# A nanobody against protein-L-isoaspartate O-methyltransferase

A cysteine sits on one strand of this site, among leucines, isoleucines and a valine, with arginines and glutamates nearby. The target is protein-L-isoaspartate O-methyltransferase from Alphaproteobacteria, and the binder is a nanobody (VHH).

Target sequence: MALDKAQSAPIPPNNHRAAPISDQDEERLKKLKMIMGLRKHGISTPQILKTMELIPREKFLAPSFAARAYEDRALPIECGQTVSQPYIVAYMSEQLELNDRLKVLEIGTGSGYQASILSKLSRRVYTMERYHTLHRMAEARFQALYLHNITAMTGDGLLGWPHQAPFDRIIVTAAAERIPRILIEQLKNDGIMILPLGPIGGDQRLLKVKKTSSGIKCKELCPVRFAHLVPGIAKQK

Starting nanobody: DVQLQASGGGSVQAGGSLRLSCVASQNNIGDYLLGWYRQVPGSQRERVALIILEFPDYAGSVEGRFTISRDNAKNSIYLQMNNLKPEDSAVYYCRALGSRVYWGQGTQVTVSS

Predicted starting complex, target first:
Amino acid sequence: MALDKAQSAPIPPNNHRAAPISDQDEERLKKLKMIMGLRKHGISTPQILKTMELIPREKFLAPSFAARAYEDRALPIECGQTVSQPYIVAYMSEQLELNDRLKVLEIGTGSGYQASILSKLSRRVYTMERYHTLHRMAEARFQALYLHNITAMTGDGLLGWPHQAPFDRIIVTAAAERIPRILIEQLKNDGIMILPLGPIGGDQRLLKVKKTSSGIKCKELCPVRFAHLVPGIAKQK
Amino acid sequence: DVQLQASGGGSVQAGGSLRLSCVASQNNIGDYLLGWYRQVPGSQRERVALIILEFPDYAGSVEGRFTISRDNAKNSIYLQMNNLKPEDSAVYYCRALGSRVYWGQGTQVTVSS
């Protein structure tokens, strides 16, 4: 909350404007700017905005990127992957229509940031990552942040998590090149899946898929750009 | 290169019908998200209908009047448009979205009162 700033005109006798702004105050200002930007761009769900403020995005990045954590951009992480820009994280979470009774599957744990947001908005998160290095780093972050309702695994995201299926919600944080029938089969009736669909490096669309008792409904939400969903488990550590 | 060739547009009186066709020149597009979009000058393209895993999905403004279908043997998708209204007038584009994106060149539909 930025209630006042330095005044530059004649300095009153007991002016306090010379006090330095702490690193923690600067970080809070950056976080506030992120939240205001999310609201300006249409993110209106209060619980999502509160969660985005609560979860420390800088802890999901290499220290060299911490100062940029709250800029609305994707940032690099290990294994040549990225963490999605804050707007996309908030928007996908909003489109999932979450509540604290829901079981959620995430395909593409990455840094663990999206899973951490989901954990505050749902009953339980199952998250799958093809890179063992990313999986282990994300688990350490979940533990450090006391996020006890996340179960992570290294695995092939195209196969989903059949032993824990069906899920109320599925979120895919890598672009599929075809409609993922296996993941849709793991979705409960009235469940929602959010996924990017489209070519690697090209025009991808974020899709909202809802499973009904009589079939499947699909909304095309917005253009996006994600790394592609790769089959199998990565061989590098 | 692959082309989507859209056809079947034309002029029709309100209440009439048209059937649009969209033929892919090559490539198997069966695993793609297939659909029809429309655009009036000065507006963004809007979704009319999609097919996902053999299930159709329609914009509310056309549900009950339009039917999307596909024929994988002919690499084709179709849009049957019944009970047409003047507000349905637009250029209609087919699209296939998957490992690549293909757009048809559009076919004009004009519905007069």

Numbering runs sequentially along each chain and follows no antibody scheme. All structures here are predicted, and every effect on binding is judged computationally from them, with nothing measured. Each variant makes one swap in the nanobody and is compared with the working design, the best so far.

## 1. F55L

F55L, in CDR2, is predicted to weaken binding. Leucine rests against the target's Gly215 and Ile216, just as the phenylalanine does. Elsewhere, binder Asp57 gains a hydrogen bond to the backbone of target Cys218, while binder Ile52 loses target Val209. These small shifts offer no clear explanation, and Phe55 stays for now.

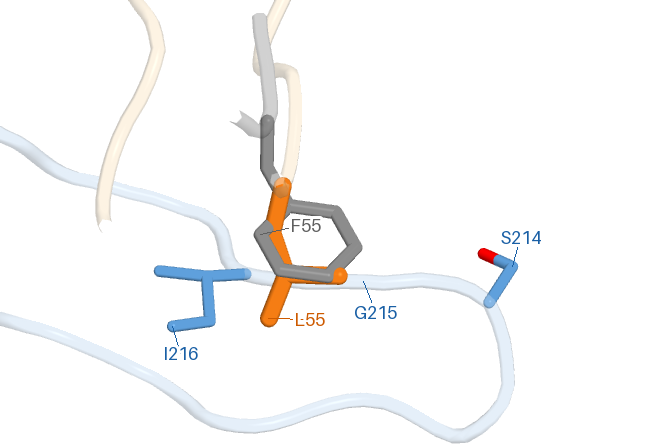
F55L beside target Ser214, Gly215 and Ile216, with the old side chain in gray, the new one in orange and target residues in blue. Here and below, any dashes link polar atoms that lie close in one sampled model; the text counts only contacts that most of the models share.

## 2. L53D

The calculation disfavors L53D. In CDR2, Leu53 lies against target Ile179 and Arg181. Aspartate forms a salt bridge with Arg181 but gives up Ile179, and the binder's neighboring Glu54 loses its own bridge to that arginine. The swap seems to spend a nonpolar contact merely to relocate a charge pair.

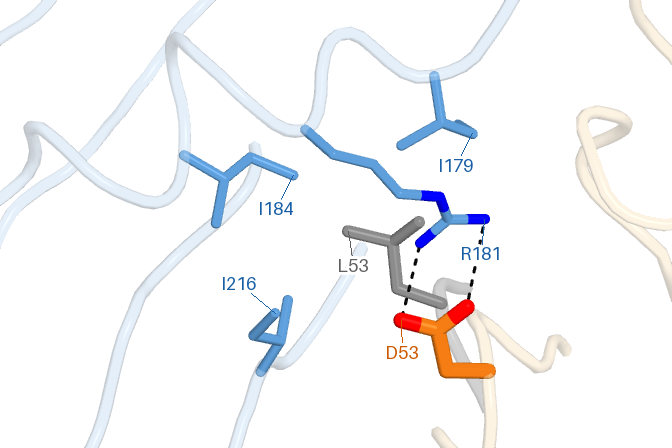
L53D with target Ile179, Arg181, Ile184 and Ile216.

## 3. G98R

G98R has a strongly negative predicted effect. Gly98, in CDR3, only grazes target Glu177, Gly198 and Pro199. With arginine there, the complex cannot be modelled reliably. A long side chain may have no room at this spot, or the loop may need glycine's flexibility.

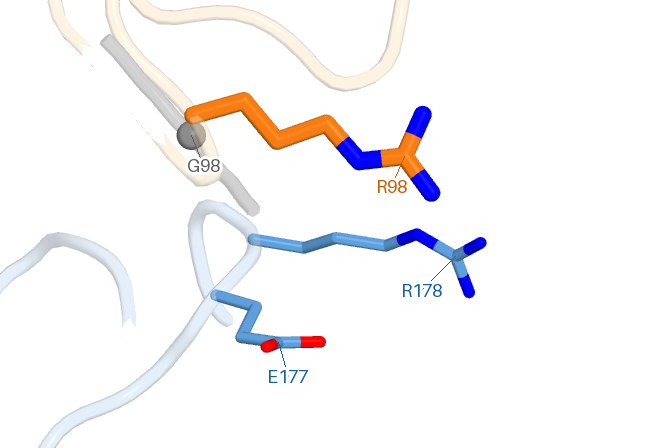
G98R with target Glu177 and Arg178.

## 4. G98L

G98L is predicted to bind worse. Leucine only brushes target Pro199, and the adjacent binder Ser99 loses its contact with target Glu177, backbone hydrogen bond included. Binder Tyr32 picks up target Glu177 and Arg178, but Ile52 slips off target Val209. As with arginine, added bulk may disturb the way CDR3 sits.

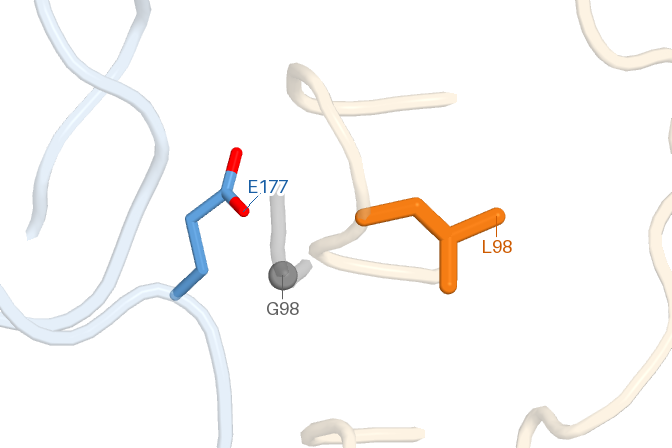
G98L near target Glu177.

## 5. L97N

L97N is heavily disfavored by the calculation. Leu97 of CDR3 nestles against target Leu197 and Arg205, and the asparagine variant has no dependable binding mode. A polar amide is probably a poor substitute for a hydrocarbon side chain next to the target's leucine.

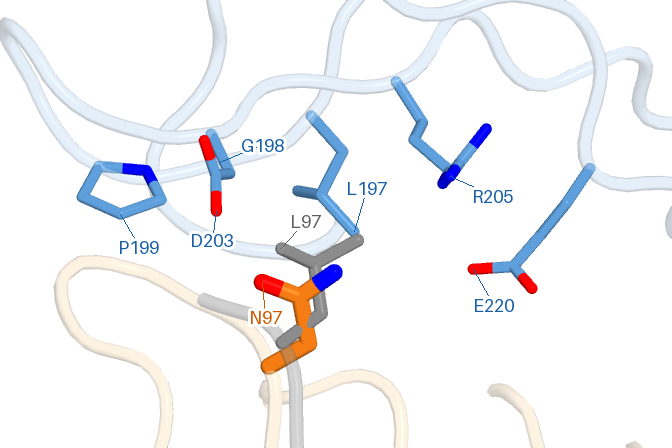
L97N with target Leu197, Gly198, Pro199, Asp203, Arg205 and Glu220.

## 6. R100G

R100G is predicted to strengthen binding. Arginine and glycine alike only skim target Pro199 from this CDR3 position, so the differences lie elsewhere. Binder Tyr32 now meets target Arg178, and Asp57 hydrogen-bonds to the backbone of target Cys218. Meanwhile, binder Ser99 loses its backbone bond to target Glu177, and Val101 leaves target Pro199.

Glycine may let the loop settle differently, or shedding a positive charge may help near an arginine-rich site. This variant becomes the working design.

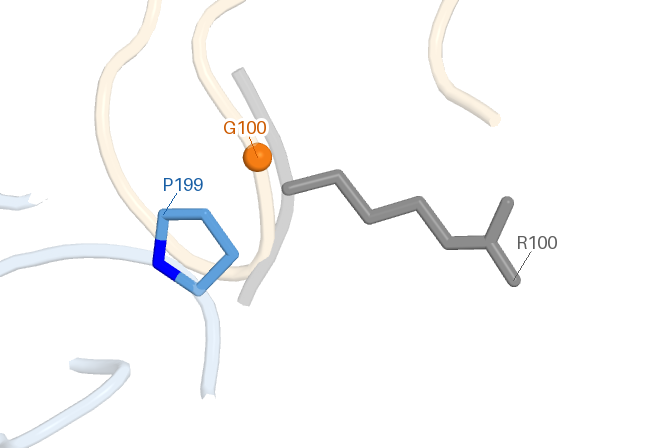
R100G near target Pro199.

## 7. D57E

For D57E, the predicted effect is negative. In the working design, Asp57 of CDR2 both salt-bridges target Lys217 and hydrogen-bonds to the Cys218 backbone. Glutamate keeps the hydrogen bond and still touches the lysine, but the salt bridge goes, while binder Ser99 regains its bond to target Glu177. The shorter acid appears better placed to serve both partners.

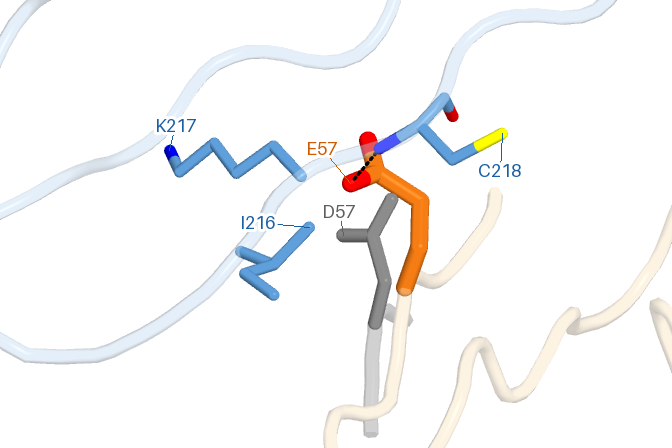
D57E with target Ile216, Lys217 and Cys218.

## 8. D31Y

D31Y is predicted to bind less well. Tyrosine preserves this CDR1 position's contact with target Arg178 and its backbone hydrogen bond with Ile179. However, the binder's Asn28 and Tyr32 both lose hold of Arg178, though Ser99 recovers its bond to target Glu177. The ring may crowd its neighbors, and it removes a negative charge beside an arginine.

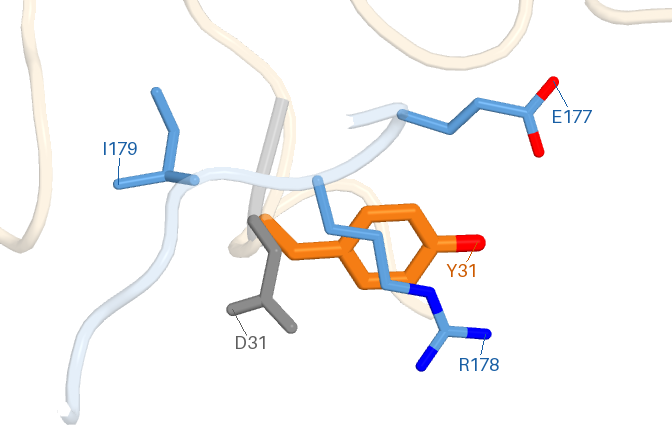
D31Y with target Glu177, Arg178 and Ile179.

## 9. G30E

G30E leaves predicted binding essentially unchanged. Neither residue makes lasting contact with the target from this part of CDR1, which probably explains the indifference. Binder Leu50 gains a contact with target Cys218, but the swap is not carried forward.

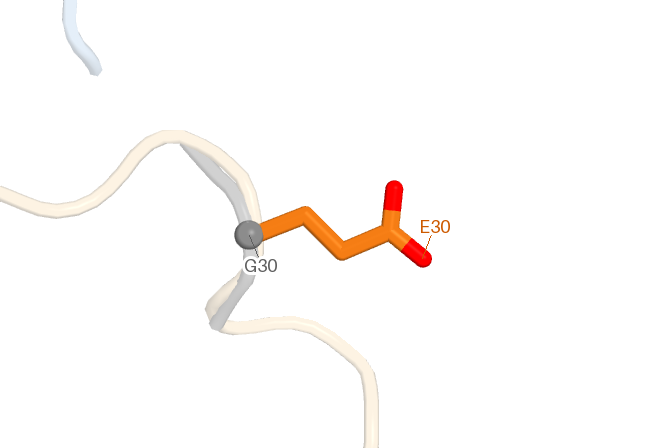
G30E, with no target residue close enough to be drawn.

## 10. L53E

L53E is predicted to weaken binding sharply. Like aspartate, glutamate pairs with target Arg181 and abandons Ile179. CDR1 also loosens: binder Asn28 and Tyr32 release target Arg178, and Asp31 loses its backbone bond to target Ile179. Again, a salt bridge does not seem to replace the leucine's nonpolar fit.

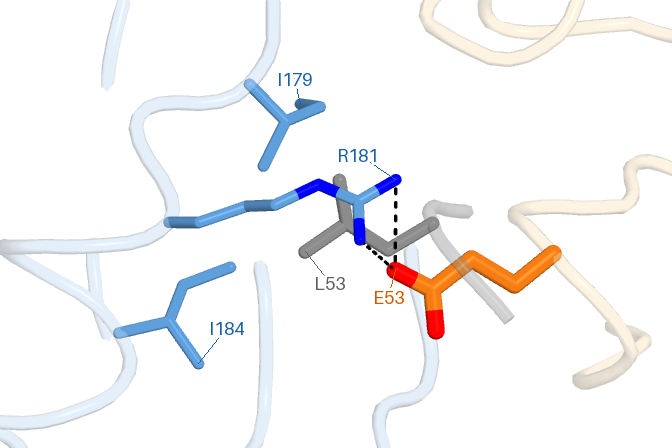
L53E with target Ile179, Arg181 and Ile184.

## 11. L33G

The calculation strongly disfavors L33G. Leu33 reaches from CDR1 to target Leu207 and Cys218, and without it no trustworthy arrangement of the two proteins emerges. Removing the side chain likely leaves a hole in the hydrophobic center of the interface.

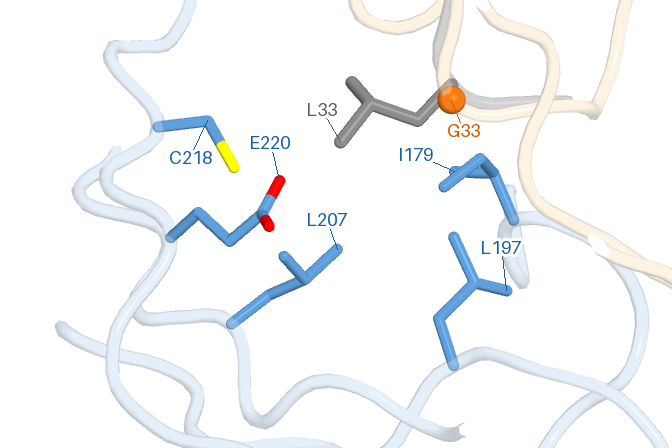
L33G with target Ile179, Leu197, Leu207, Cys218 and Glu220.

## 12. L53N

L53N is predicted to bind much worse. Asparagine touches and hydrogen-bonds to target Arg181 but misses Ile179, and binder Glu54 loses its salt bridge. There are gains, including a bridge from binder Asp31 to that arginine, yet they evidently fall short. Since asparagine is neutral, the trouble at this position looks like lost hydrophobic contact more than charge alone.

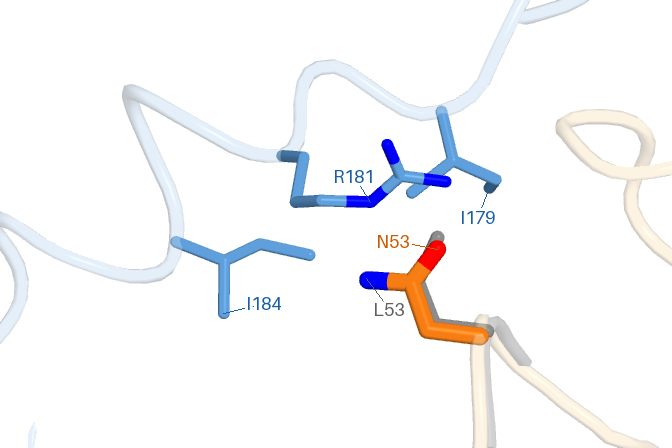
L53N with target Ile179, Arg181 and Ile184.

## 13. Y32E

The predicted effect of Y32E is large and negative. The CDR1 tyrosine leans on target Arg178, whereas glutamate forms no salt bridge with it and only skirts target Glu177 and Ile179. Binder Asn28, Leu33 and Ile52 lose contacts with target Arg178, Cys218 and Val209, respectively. The arginine may suit a flat ring here, and Glu177 may repel an acid.

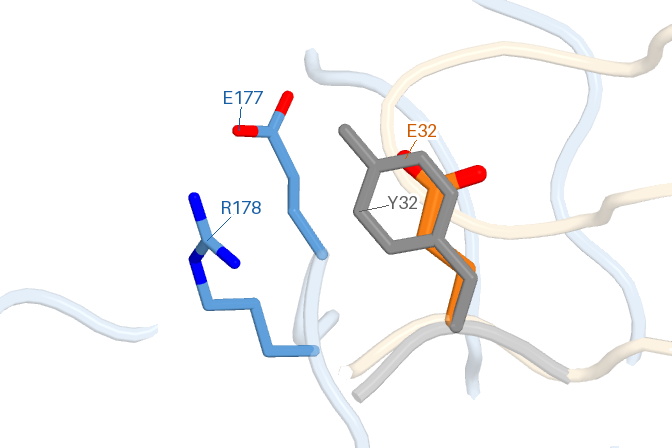
Y32E with target Glu177 and Arg178.

## 14. L53R

L53R is strongly disfavored by the calculation. The leucine's fit against target Ile179 and Arg181 gives way to a complex too uncertain to read. Like the earlier replacements, arginine puts a polar group where a hydrophobic one sat, and it could also repel Arg181.

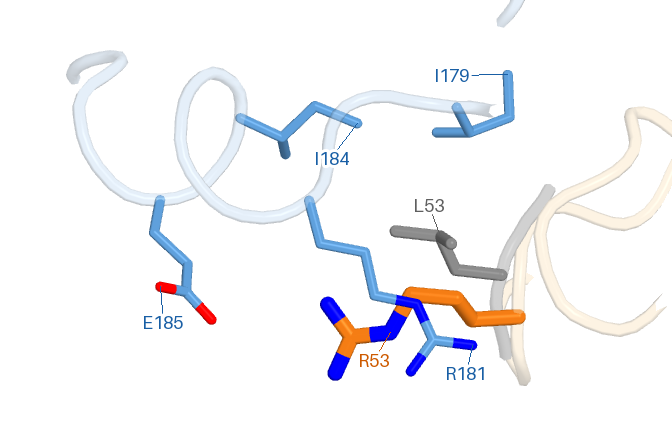
L53R with target Ile179, Arg181, Ile184 and Glu185.

## 15. E54A

E54A is predicted to weaken binding greatly. Alanine cannot make the salt bridge that Glu54 of CDR2 forms with target Arg181. The nanobody is modelled in a different pose, with Ala54 against the target's Lys50 and hydrogen-bonded through backbone to the target's Glu53. This suggests that the charge pair helps fix where the nanobody docks.

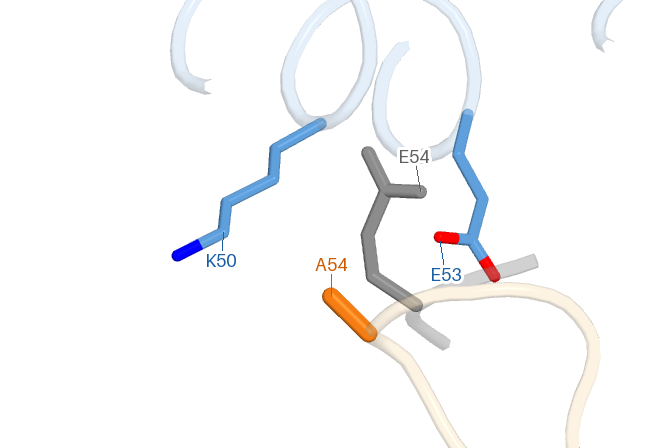
E54A with target Lys50 and Glu53, the old binder laid onto the new pose.

## 16. G98R

G98R, now alongside R100G, is predicted to bind far worse. The glycine's light contacts with target Glu177, Gly198 and Pro199 are again replaced by an unreliable model. Removing the nearby binder arginine does not appear to make room for one here.

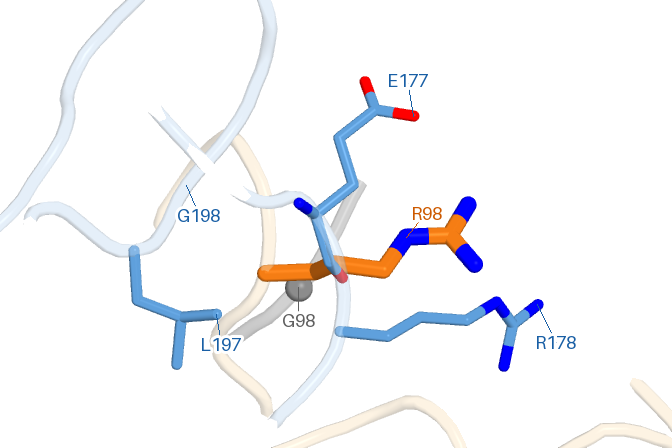
G98R with target Glu177, Arg178, Leu197 and Gly198, the variant laid onto the earlier design's pose.

## 17. F55L

F55L, now alongside R100G, is favored by the calculation and joins the working design. Leucine retains the contacts with target Gly215 and Ile216. Binder Asn28 settles against target Arg178, Leu50 meets target Cys218, and framework Arg47 hydrogen-bonds to that cysteine's backbone, while Val101 loses target Asp203.

The same swap is disfavored in variant 1, and the local contacts do not explain the reversal. It may depend on R100G or reflect variation between predictions, so leucine's advantage is uncertain.

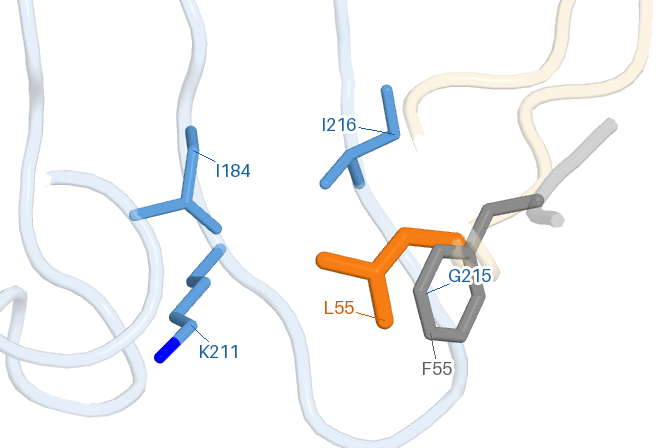
F55L with target Ile184, Lys211, Gly215 and Ile216.

## The resulting design

The best design overall carries F55L+R100G. It is predicted to bind far better than the starting nanobody, and its interface is modelled with confidence.

Final nanobody: DVQLQASGGGSVQAGGSLRLSCVASQNNIGDYLLGWYRQVPGSQRERVALIILELPDYAGSVEGRFTISRDNAKNSIYLQMNNLKPEDSAVYYCRALGSGVYWGQGTQVTVSS

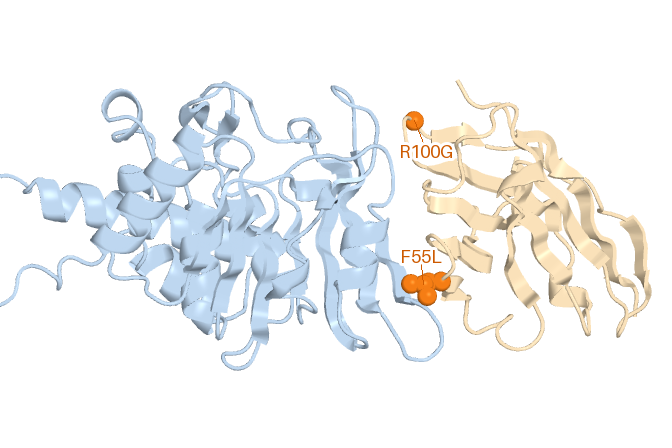
The whole final complex, with the target in pale blue, the binder in pale orange and the side chains that differ from the start as orange spheres.

## What this target wants from a binder

The predictions favor a hydrophobic center. Binder Leu33 covers target Leu207 and Cys218, Leu53 covers Ile179 and Ile184, and Leu97 covers Leu197. Binder Ile52 lies among them and touches target Ile179, Val209, Ile216 and Cys218, though it is never varied. Position 55 meets target Ile216 with either leucine or phenylalanine.

Around that center, the predictions favor precisely placed partners for the target's charges: Glu54 for Arg181, the short Asp57 for Lys217, and Asp31 and the Tyr32 ring against Arg178. Binder Tyr37 and Arg95 hold target Glu220, but are also untested. In CDR3, glycine is preferred at both 98 and 100.

The calculations argue against polar residues at binder positions 53 and 97, stripping the side chains at 33 or 54, an acid at 32, and bulk at 31 or 98. A new salt bridge is not expected to pay when it costs the hydrophobic contact with target Ile179.